Q: What surface does the binder cover on this target, tubulin-specific chaperone A from an oomycete?

The target sequence: MAERQFKIKVGTLRRCVMHWFVVAISTAYTVVFRVKKDLEYYAKEHAAQQDKIAKMRADGKDEHDIRKQEEVLVETETMLPDCQSRLKEAATDVSNFIKAHRDEVESLEIFKEAQELLTAIPTPHQ

The starting nanobody: EVQLQASGGGFVQPGGSLRLSCAASGALSSRAAPGWFRQAPGKEREFVSAILDSGGTTHYYADSVKGRFTISRDNSKNTVYLQMNSLRAEDTATYYCAWGYYIGGTWIWVYWGQGTQVTVSS

Computed backbone of the complex, before any changes:
């Protein structure tokens, strides 16, 4: 009876610890994934906005209307460095978490996805 | 939907050459620019090269490949190439192509290929 109750308590503790690692790495992964998707979305919108402005000029549209569109473009450009910095910080946090806890997280299904996401964030060129 | 198809990998002896190709299909913005990355077993994916046409052509290379690798593109085919000369054992990796945007002094890589294996026998 005492051995059986001890095994039940040890199993409960282990499940709680593993659940914490699942939640922690999943939360960190989600932050990286979301910031990366936002950055990709705004980069594509920036390119589309440049094309829109180029067409407005070719069509001889009003300069005031063009200037308003250019103001939007500049705002996007000024926010992108901050987004990129946040992405690098979030990716570093995931990488450091994995290094510190590899034995606990390596067997999790999300581990491979996290590794792949980290390698899709290239850093050698500015 | 944009799809990238990389090819040209294979086995080669040290000192040999290979040429990689990557063709983009789908609605790719003319403002997107291509690059190459590689990932060796047990290592993180690293930048290799990129080519940017913005008021002129600029070629970017990682220090480890300068003078040995040459990036080029064919705009009529939406295709990027990587000519790899003087190959070394440390060049063994899966090579990935990507298309992205150079905005505010930084690269944002959006589309990725499946990779092609390059193996340099030592």
């Amino acid at each position: 009876m005492a051995e059986r109750q001890f095994k039940i308590k040890v199993g409960t503790l282990r499940r709680c610890v593993m659940h914490w690692f699942v939640v922690a790495i999943s939360t960190a992964y989600t932050v990286v994934f979301r910031v990366k998707k936002d950055l990709e979305y705004y980069a594509k919108e920036h390119a589309a906005q440049q094309d829109k402005i180029a067409k407005m000029r070719a069509d001889g549209k009003d300069e005031h209307d063009i200037r308003k569109q250019e103001e939007v473009l500049v705002e996007t450009e000024t926010m992108l460095p901050d987004c990129q910095s946040r992405l690098k910080e979030a990716a570093t946090d995931v990488s450091n978490f994995i290094k510190a806890h590899r034995d606990e997280v390596e067997s999790l299904e999300i581990f491979k996805e996290a590794q792949e996401l980290l390698t899709a964030i290239p850093t050698p060129h500015q | 939907e944009v799809q990238l198809q990389a090819s040209g990998g294979g086995f080669v002896q040290p000192g040999g050459s290979l040429r990689l190709s990557c063709a983009a299909s789908g609605a790719l913005s003319s403002r997107a620019a291509p690059g190459w990355f590689r990932q060796a077993p047990g290592k993180e994916r690293e930048f290799v090269s990129a080519i940017l046409d913005s008021g002129g052509t600029t070629h970017y290379y990682a220090d480890s490949v300068k003078g040995r690798f040459t990036i080029s593109r064919d705009n009529s085919k939406n295709t990027v190439y990587l000519q790899m000369n003087s190959l070394r054992a440390e060049d063994t990796a899966t090579y990935y192509c990507a298309w992205g945007y150079y905005i505010g002094g930084t690269w944002i890589w959006v589309y990725w290929g499946q990779g092609t294996q390059v193996t340099v026998s030592s």

A: It covers a largely helical face and the neighbouring C-terminal tail, using its CDR3 loop, part of CDR1 and some framework side chains. Numbering runs sequentially along each chain. All structures and binding outcomes here are computed, not measured.

Q: What happens to binding with serine in place of the binder's Trp107?

A: It likely goes up. This CDR3 tryptophan only grazes the target's Gln84, whereas serine makes a backbone hydrogen bond to it, perhaps because the loop settles differently. This variant becomes the current lead.

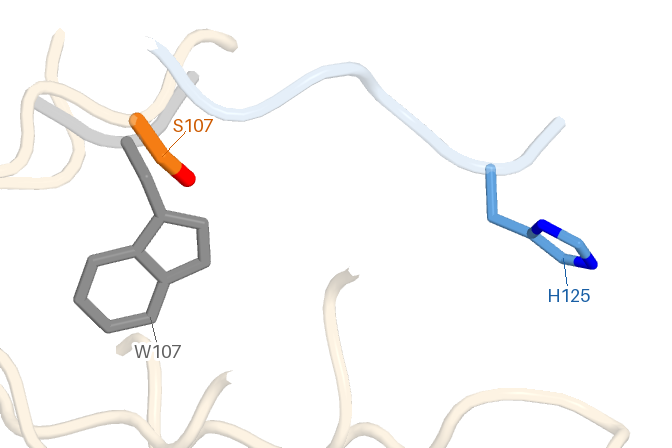
Serine in place of Trp107 near the target's His125, with old side chains gray, new ones orange and target residues blue. Here and below, any dashes link polar atoms that lie close in one sampled model; the description keeps to bonds found in a majority of the models.

Q: Does glutamate in place of Asp53 compromise binding?

A: No, it is predicted to roughly match the current lead, which stays. Neither CDR2 residue holds a target contact, and the binder's Trp109 leaves the target's Pro122 at no evident cost.

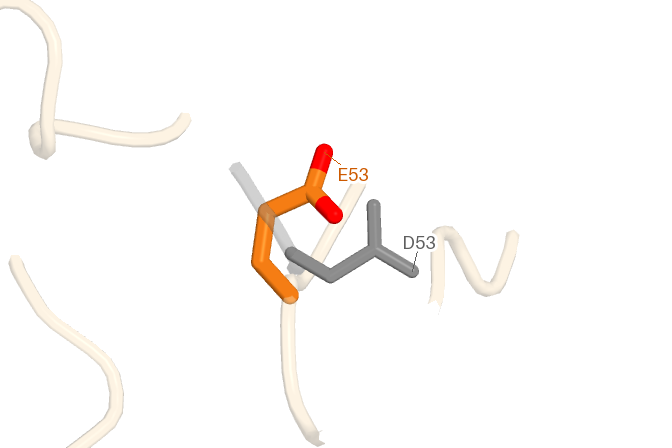
Glutamate in place of Asp53, with no target residue close enough to draw.

Q: A colleague expects poorer binding with asparagine in place of Arg31 and histidine in place of Val110. Is that so?

A: Yes, far poorer in the prediction. Arg31, in CDR1, lies against the target's Ala47 and Gln50 and forms a salt bridge with Asp51, while Val110, in CDR3, touches its Glu40. The variant cannot be placed reliably. Neutral asparagine cannot keep the salt bridge, but either mutation could be responsible.

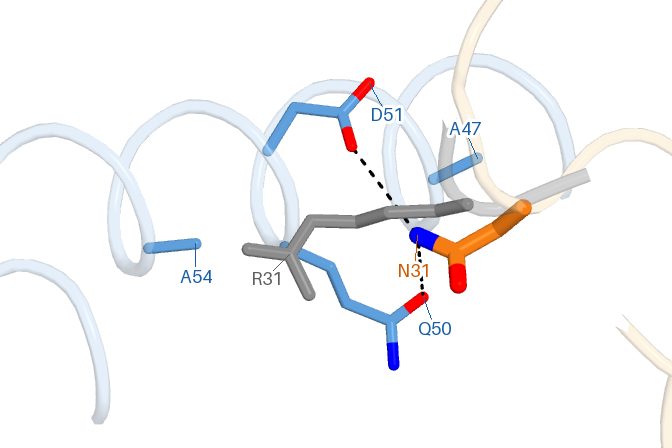
Asparagine in place of Arg31, with the target's Ala47, Gln50 and Asp51.

Q: What about glycine in place of Ser107 with histidine in place of Tyr111?

A: Binding likely falls sharply. Glycine keeps the backbone bond to the target's Gln84, but histidine loses the CDR3 tyrosine's contact with its Lys44. That loss or a floppier loop could explain it.

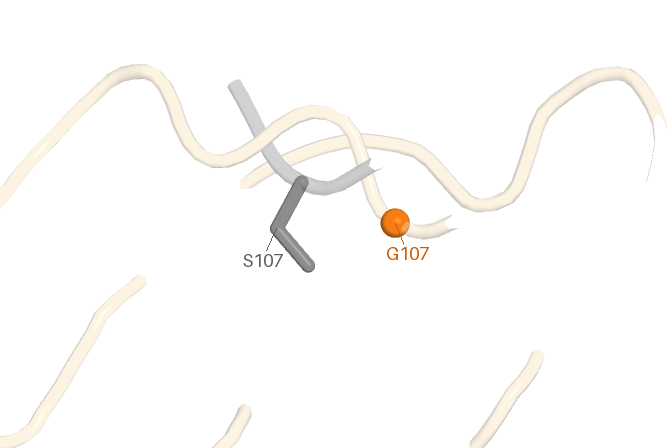
Glycine in place of Ser107, with no target residue near enough to show.

Q: Do proline in place of Ser29 and isoleucine in place of Val110 compromise binding?

A: Yes, severely, by prediction. Proline loses serine's light touch on the target's Ala47, while isoleucine still meets Glu40. The binder's Ser30 gains a hydrogen bond to Asp51, but its Phe37 leaves Pro122. Proline may distort CDR1, though neither mutation is isolated.

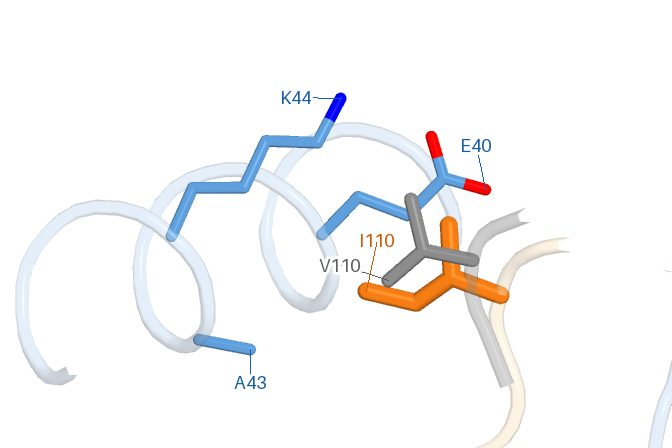
Isoleucine in place of Val110, with the target's Glu40, Ala43 and Lys44.

Q: Is my colleague right that tryptophan in place of Tyr101 binds more poorly?

A: Yes, predicted binding is much weaker. This CDR3 tyrosine rests on the target's Ala43, Lys44 and Ala47, and with tryptophan no dependable pose emerges. The larger ring may not fit against that helix.

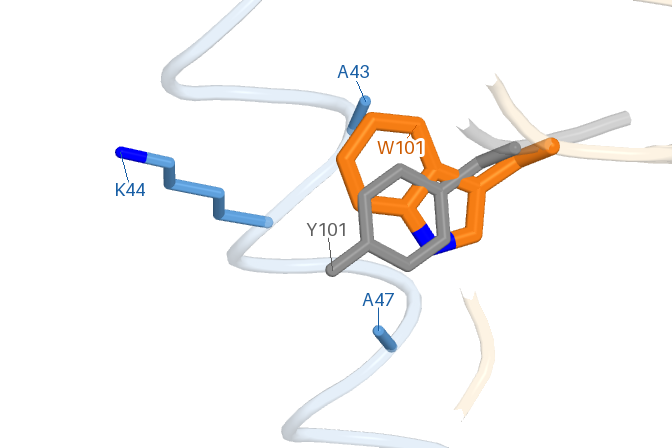
Tryptophan in place of Tyr101, with the target's Ala43, Lys44 and Ala47.

Q: What happens with leucine in place of Ile103 and glutamate in place of Tyr111?

A: Binding likely drops steeply. In CDR3, leucine keeps isoleucine's contacts with the target's Ala43 and Leu80, loses His46 and adds a backbone hydrogen bond to Gln84. Glutamate trades tyrosine's packing on Lys44 for a salt bridge. The new polar contacts apparently do not make up for the altered packing.

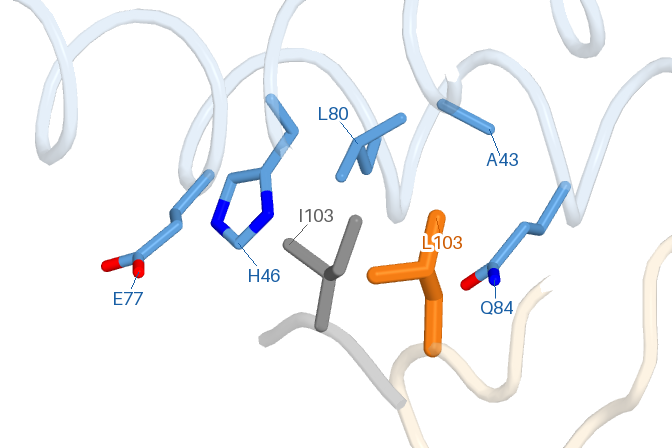
Leucine in place of Ile103, with the target's Ala43, His46, Leu80 and Gln84.

Q: Does phenylalanine in place of Ile103 compromise binding?

A: Yes, heavily in the model, which finds no trustworthy pose. Isoleucine fits among the target's Ala43, His46 and Leu80, a space that may be too tight for an aromatic ring.

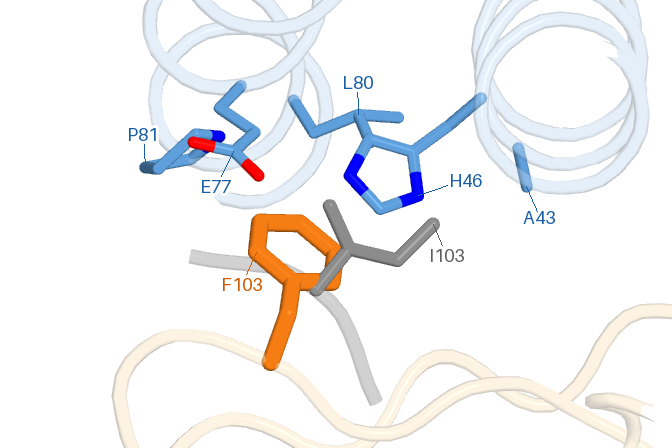
Phenylalanine in place of Ile103, with the target's Ala43, His46 and Leu80.

Q: My colleague suspects weaker binding with asparagine in place of Ser107 and phenylalanine in place of Tyr111. Do you agree?

A: Yes, it is predicted to be weaker. Asparagine only brushes the target's Gln84, losing the backbone bond, and phenylalanine moves from Lys44 to Glu40. The binder shifts: its Ile108 exchanges Leu39 and Ala43 for Gln84, and its Phe37 leaves Pro122. Either mutation might cause that slip.

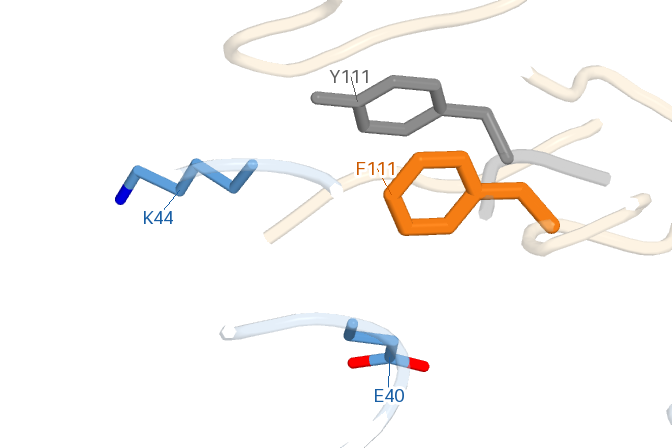
Phenylalanine in place of Tyr111, with the target's Glu40 and Lys44.

Q: How does binding change with threonine in place of Arg31 and lysine in place of Val110?

A: It likely goes far down, with no reliable pose. Threonine cannot reproduce arginine's salt bridge to the target's Asp51, and lysine offers no evident rescue, although valine's neighbour Glu40 is acidic. Their separate effects are unknown.

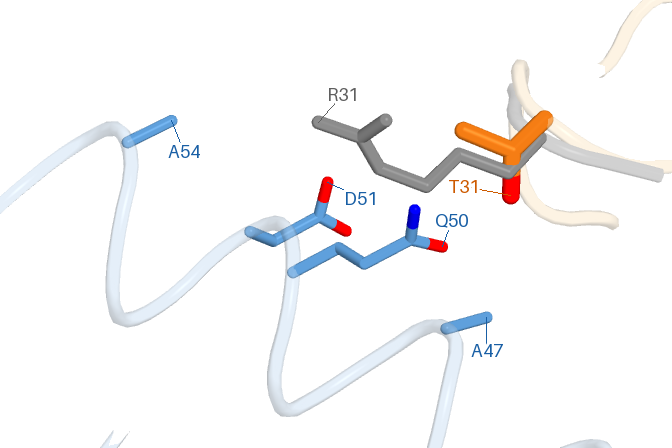
Threonine in place of Arg31, laid onto the earlier design's pose, with the target's Ala47, Gln50 and Asp51.

Q: Do proline in place of Ile103 and tryptophan in place of Ser107 compromise binding?

A: No, they are a predicted improvement, and this becomes the current lead. Proline keeps the target's His46 and Leu80 while giving up Ala43, and tryptophan retains the backbone bond to Gln84. Since Trp107 is the starting residue, proline alone separates this variant from the start. Its ring may hold CDR3 in a suitable shape.

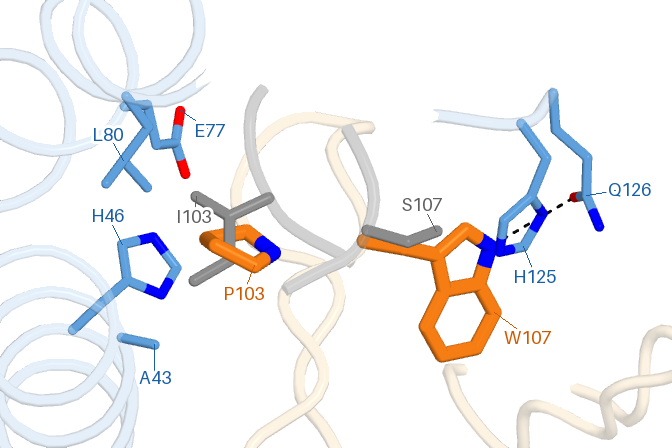
Proline in place of Ile103 and tryptophan in place of Ser107, with the target's His46, Leu80, His125 and Gln126.

Q: Is it true that arginine in place of Tyr111 binds more poorly?

A: Yes, far more poorly in the prediction. Tyrosine now only skims the target's Lys44. Arginine forms a salt bridge with Glu40 but approaches the positive Lys36, and the binder's Arg45 loses its packing and hydrogen bond with Thr119. Repulsion and those losses plausibly outweigh the gain.

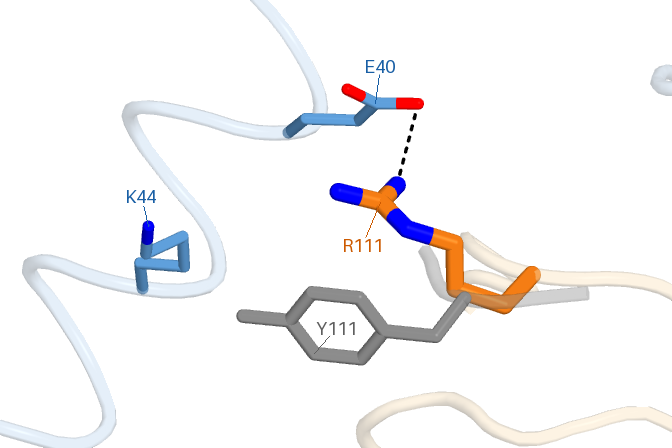
Arginine in place of Tyr111, with the target's Glu40 and Lys44.

Q: What does tryptophan in place of Ser29 do to binding?

A: It likely weakens it greatly, leaving the pose uncertain. Serine just reaches the target's Ala47, so there may be little room for a bulky ring.

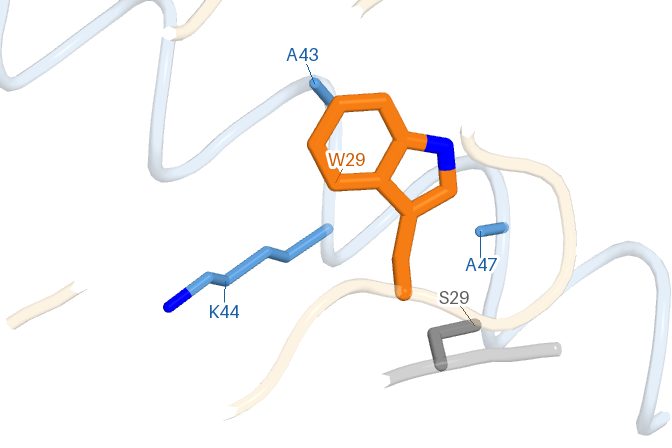
Tryptophan in place of Ser29, with the target's Ala43, Lys44 and Ala47.

Q: Does phenylalanine in place of Tyr101 compromise binding?

A: Yes, modelled binding weakens. The ring keeps the target's Ala43 and Ala47 but loses Lys44. The pose shifts, taking the binder's Phe37 off Pro122, its Arg45 off Thr119 and its Ile108 from Ala43 to Gln84. Tyrosine's hydroxyl seems to help seat the binder.

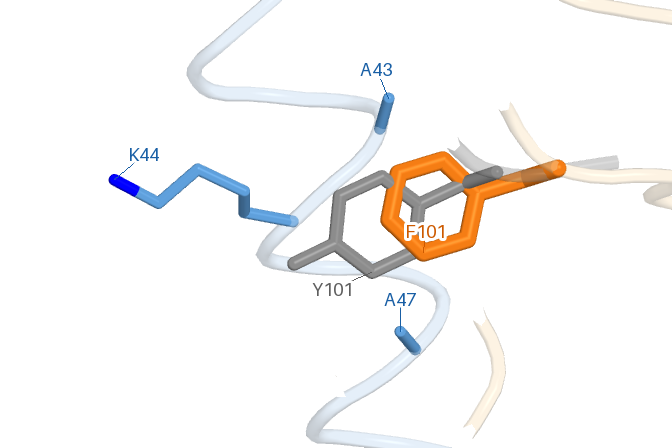
Phenylalanine in place of Tyr101, with the target's Ala43, Lys44 and Ala47.

Q: My colleague thinks alanine in place of Ser29 binds more poorly. What is your view?

A: The prediction agrees, by a wide margin. The faint contact with the target's Ala47 disappears, and the binder's Ile108 leaves Leu80. These small changes do not readily explain so large a drop.

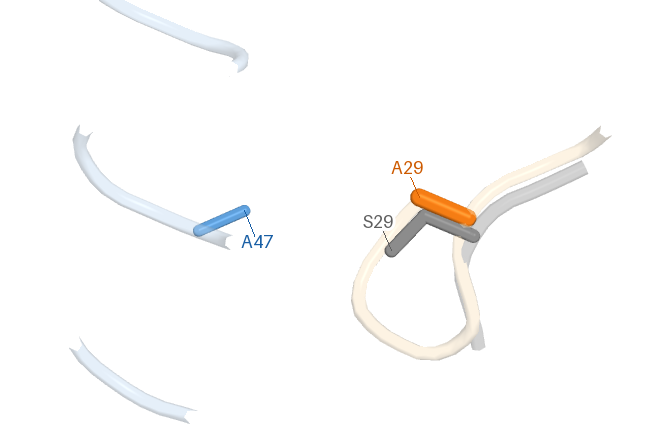
Alanine in place of Ser29, with the target's Ala47.

Q: What happens with valine in place of Pro103?

A: Binding likely goes down. Valine keeps the target's His46 and Leu80 and adds Glu77, but the binder moves. Its Tyr111 gains Glu40, while its Phe37, Arg45 and Tyr101 lose packing on Pro122, Thr119 and Lys44 respectively. Proline's constraint may matter more than an extra contact.

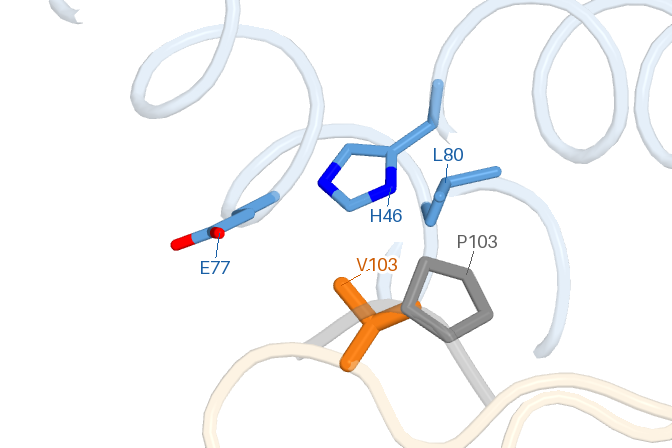
Valine in place of Pro103, with the target's His46, Glu77 and Leu80.

Q: Do glycine in place of Ser29 and leucine in place of Trp107 compromise binding?

A: Yes, computed binding declines. Glycine loses the target's Ala47, leucine keeps the backbone bond to Gln84, and the binder's Ser30 gains a hydrogen bond to Asp51. The contacts leave the cause unclear.

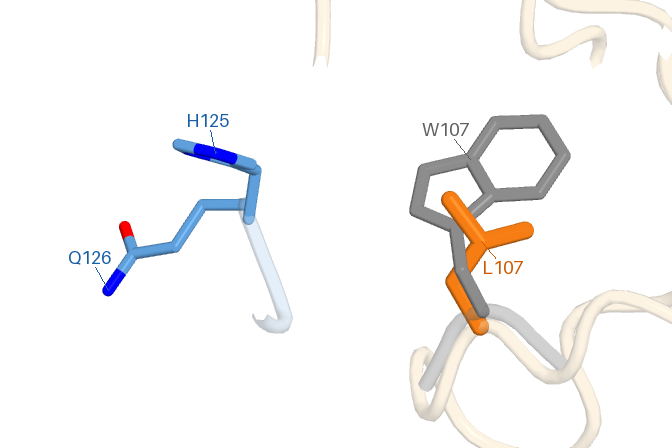
Leucine in place of Trp107, with the target's His125 and Gln126.

Q: Would my colleague be right to expect poorer binding with alanine in place of Tyr101?

A: Yes, it is predicted to be much poorer. Alanine gives up the target's Ala43, Lys44 and Ala47 and scarcely reaches His46. The binder repositions, losing contacts with Thr119 and, through its Arg31, Ala47. New ones, including a salt bridge from its Glu1 to the target's Lys37, apparently cannot replace the ring.

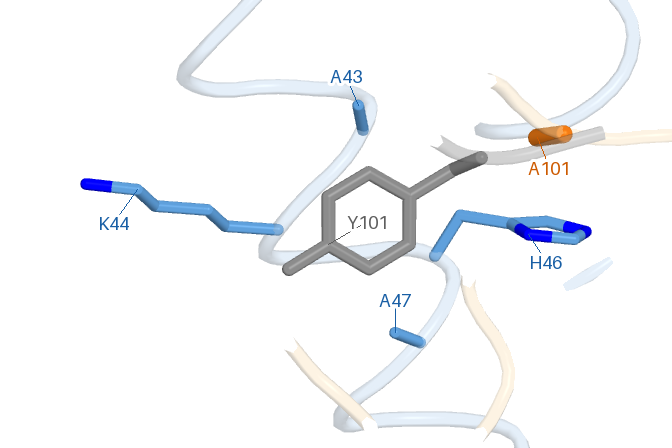
Alanine in place of Tyr101, with the target's Ala43, Lys44, His46 and Ala47.

Q: Which design is best overall?

A: The one whose only net mutation is proline in place of Ile103. Its predicted binding is far better than the start's, with moderate confidence in the interface.

Its sequence: EVQLQASGGGFVQPGGSLRLSCAASGALSSRAAPGWFRQAPGKEREFVSAILDSGGTTHYYADSVKGRFTISRDNSKNTVYLQMNSLRAEDTATYYCAWGYYPGGTWIWVYWGQGTQVTVSS

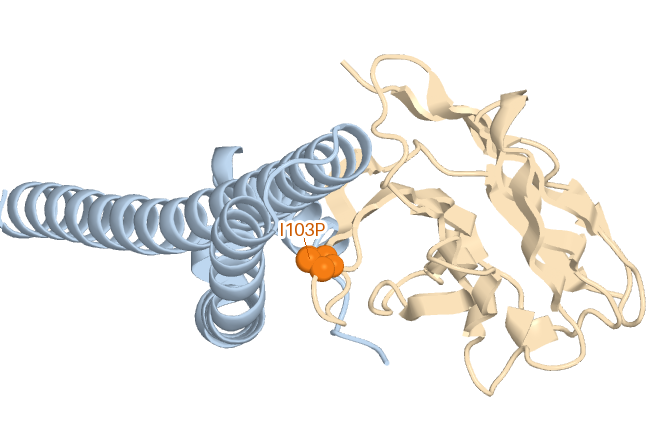
The final complex, with the target pale blue, the binder pale orange and the changed side chain as orange spheres.

Q: What does this target want from a binder?

A: The predictions favor tyrosine at binder position 101 across the target's Ala43, Lys44 and Ala47, and compact, rigid proline at 103 against His46 and Leu80. The binder's Ile108 supplies hydrophobic packing on Leu39, Ala43 and Leu80, while position 107 makes a backbone bond to Gln84 that several side chains allow. Its Arg31 pairs with the target's Asp51 and its Val110 meets Glu40, though neither is changed alone. Its framework residues Phe37, Arg45, Phe47 and Trp112 hold the target's C-terminal stretch at Thr119, Pro122 and His125.

The predictions also favor keeping the binder's Ser29 and Tyr111, despite their light contacts. They disfavor a larger or smaller residue at 101, an aromatic ring at 103, charge at 111, and new contacts that come at the cost of the framework's grip on the tail.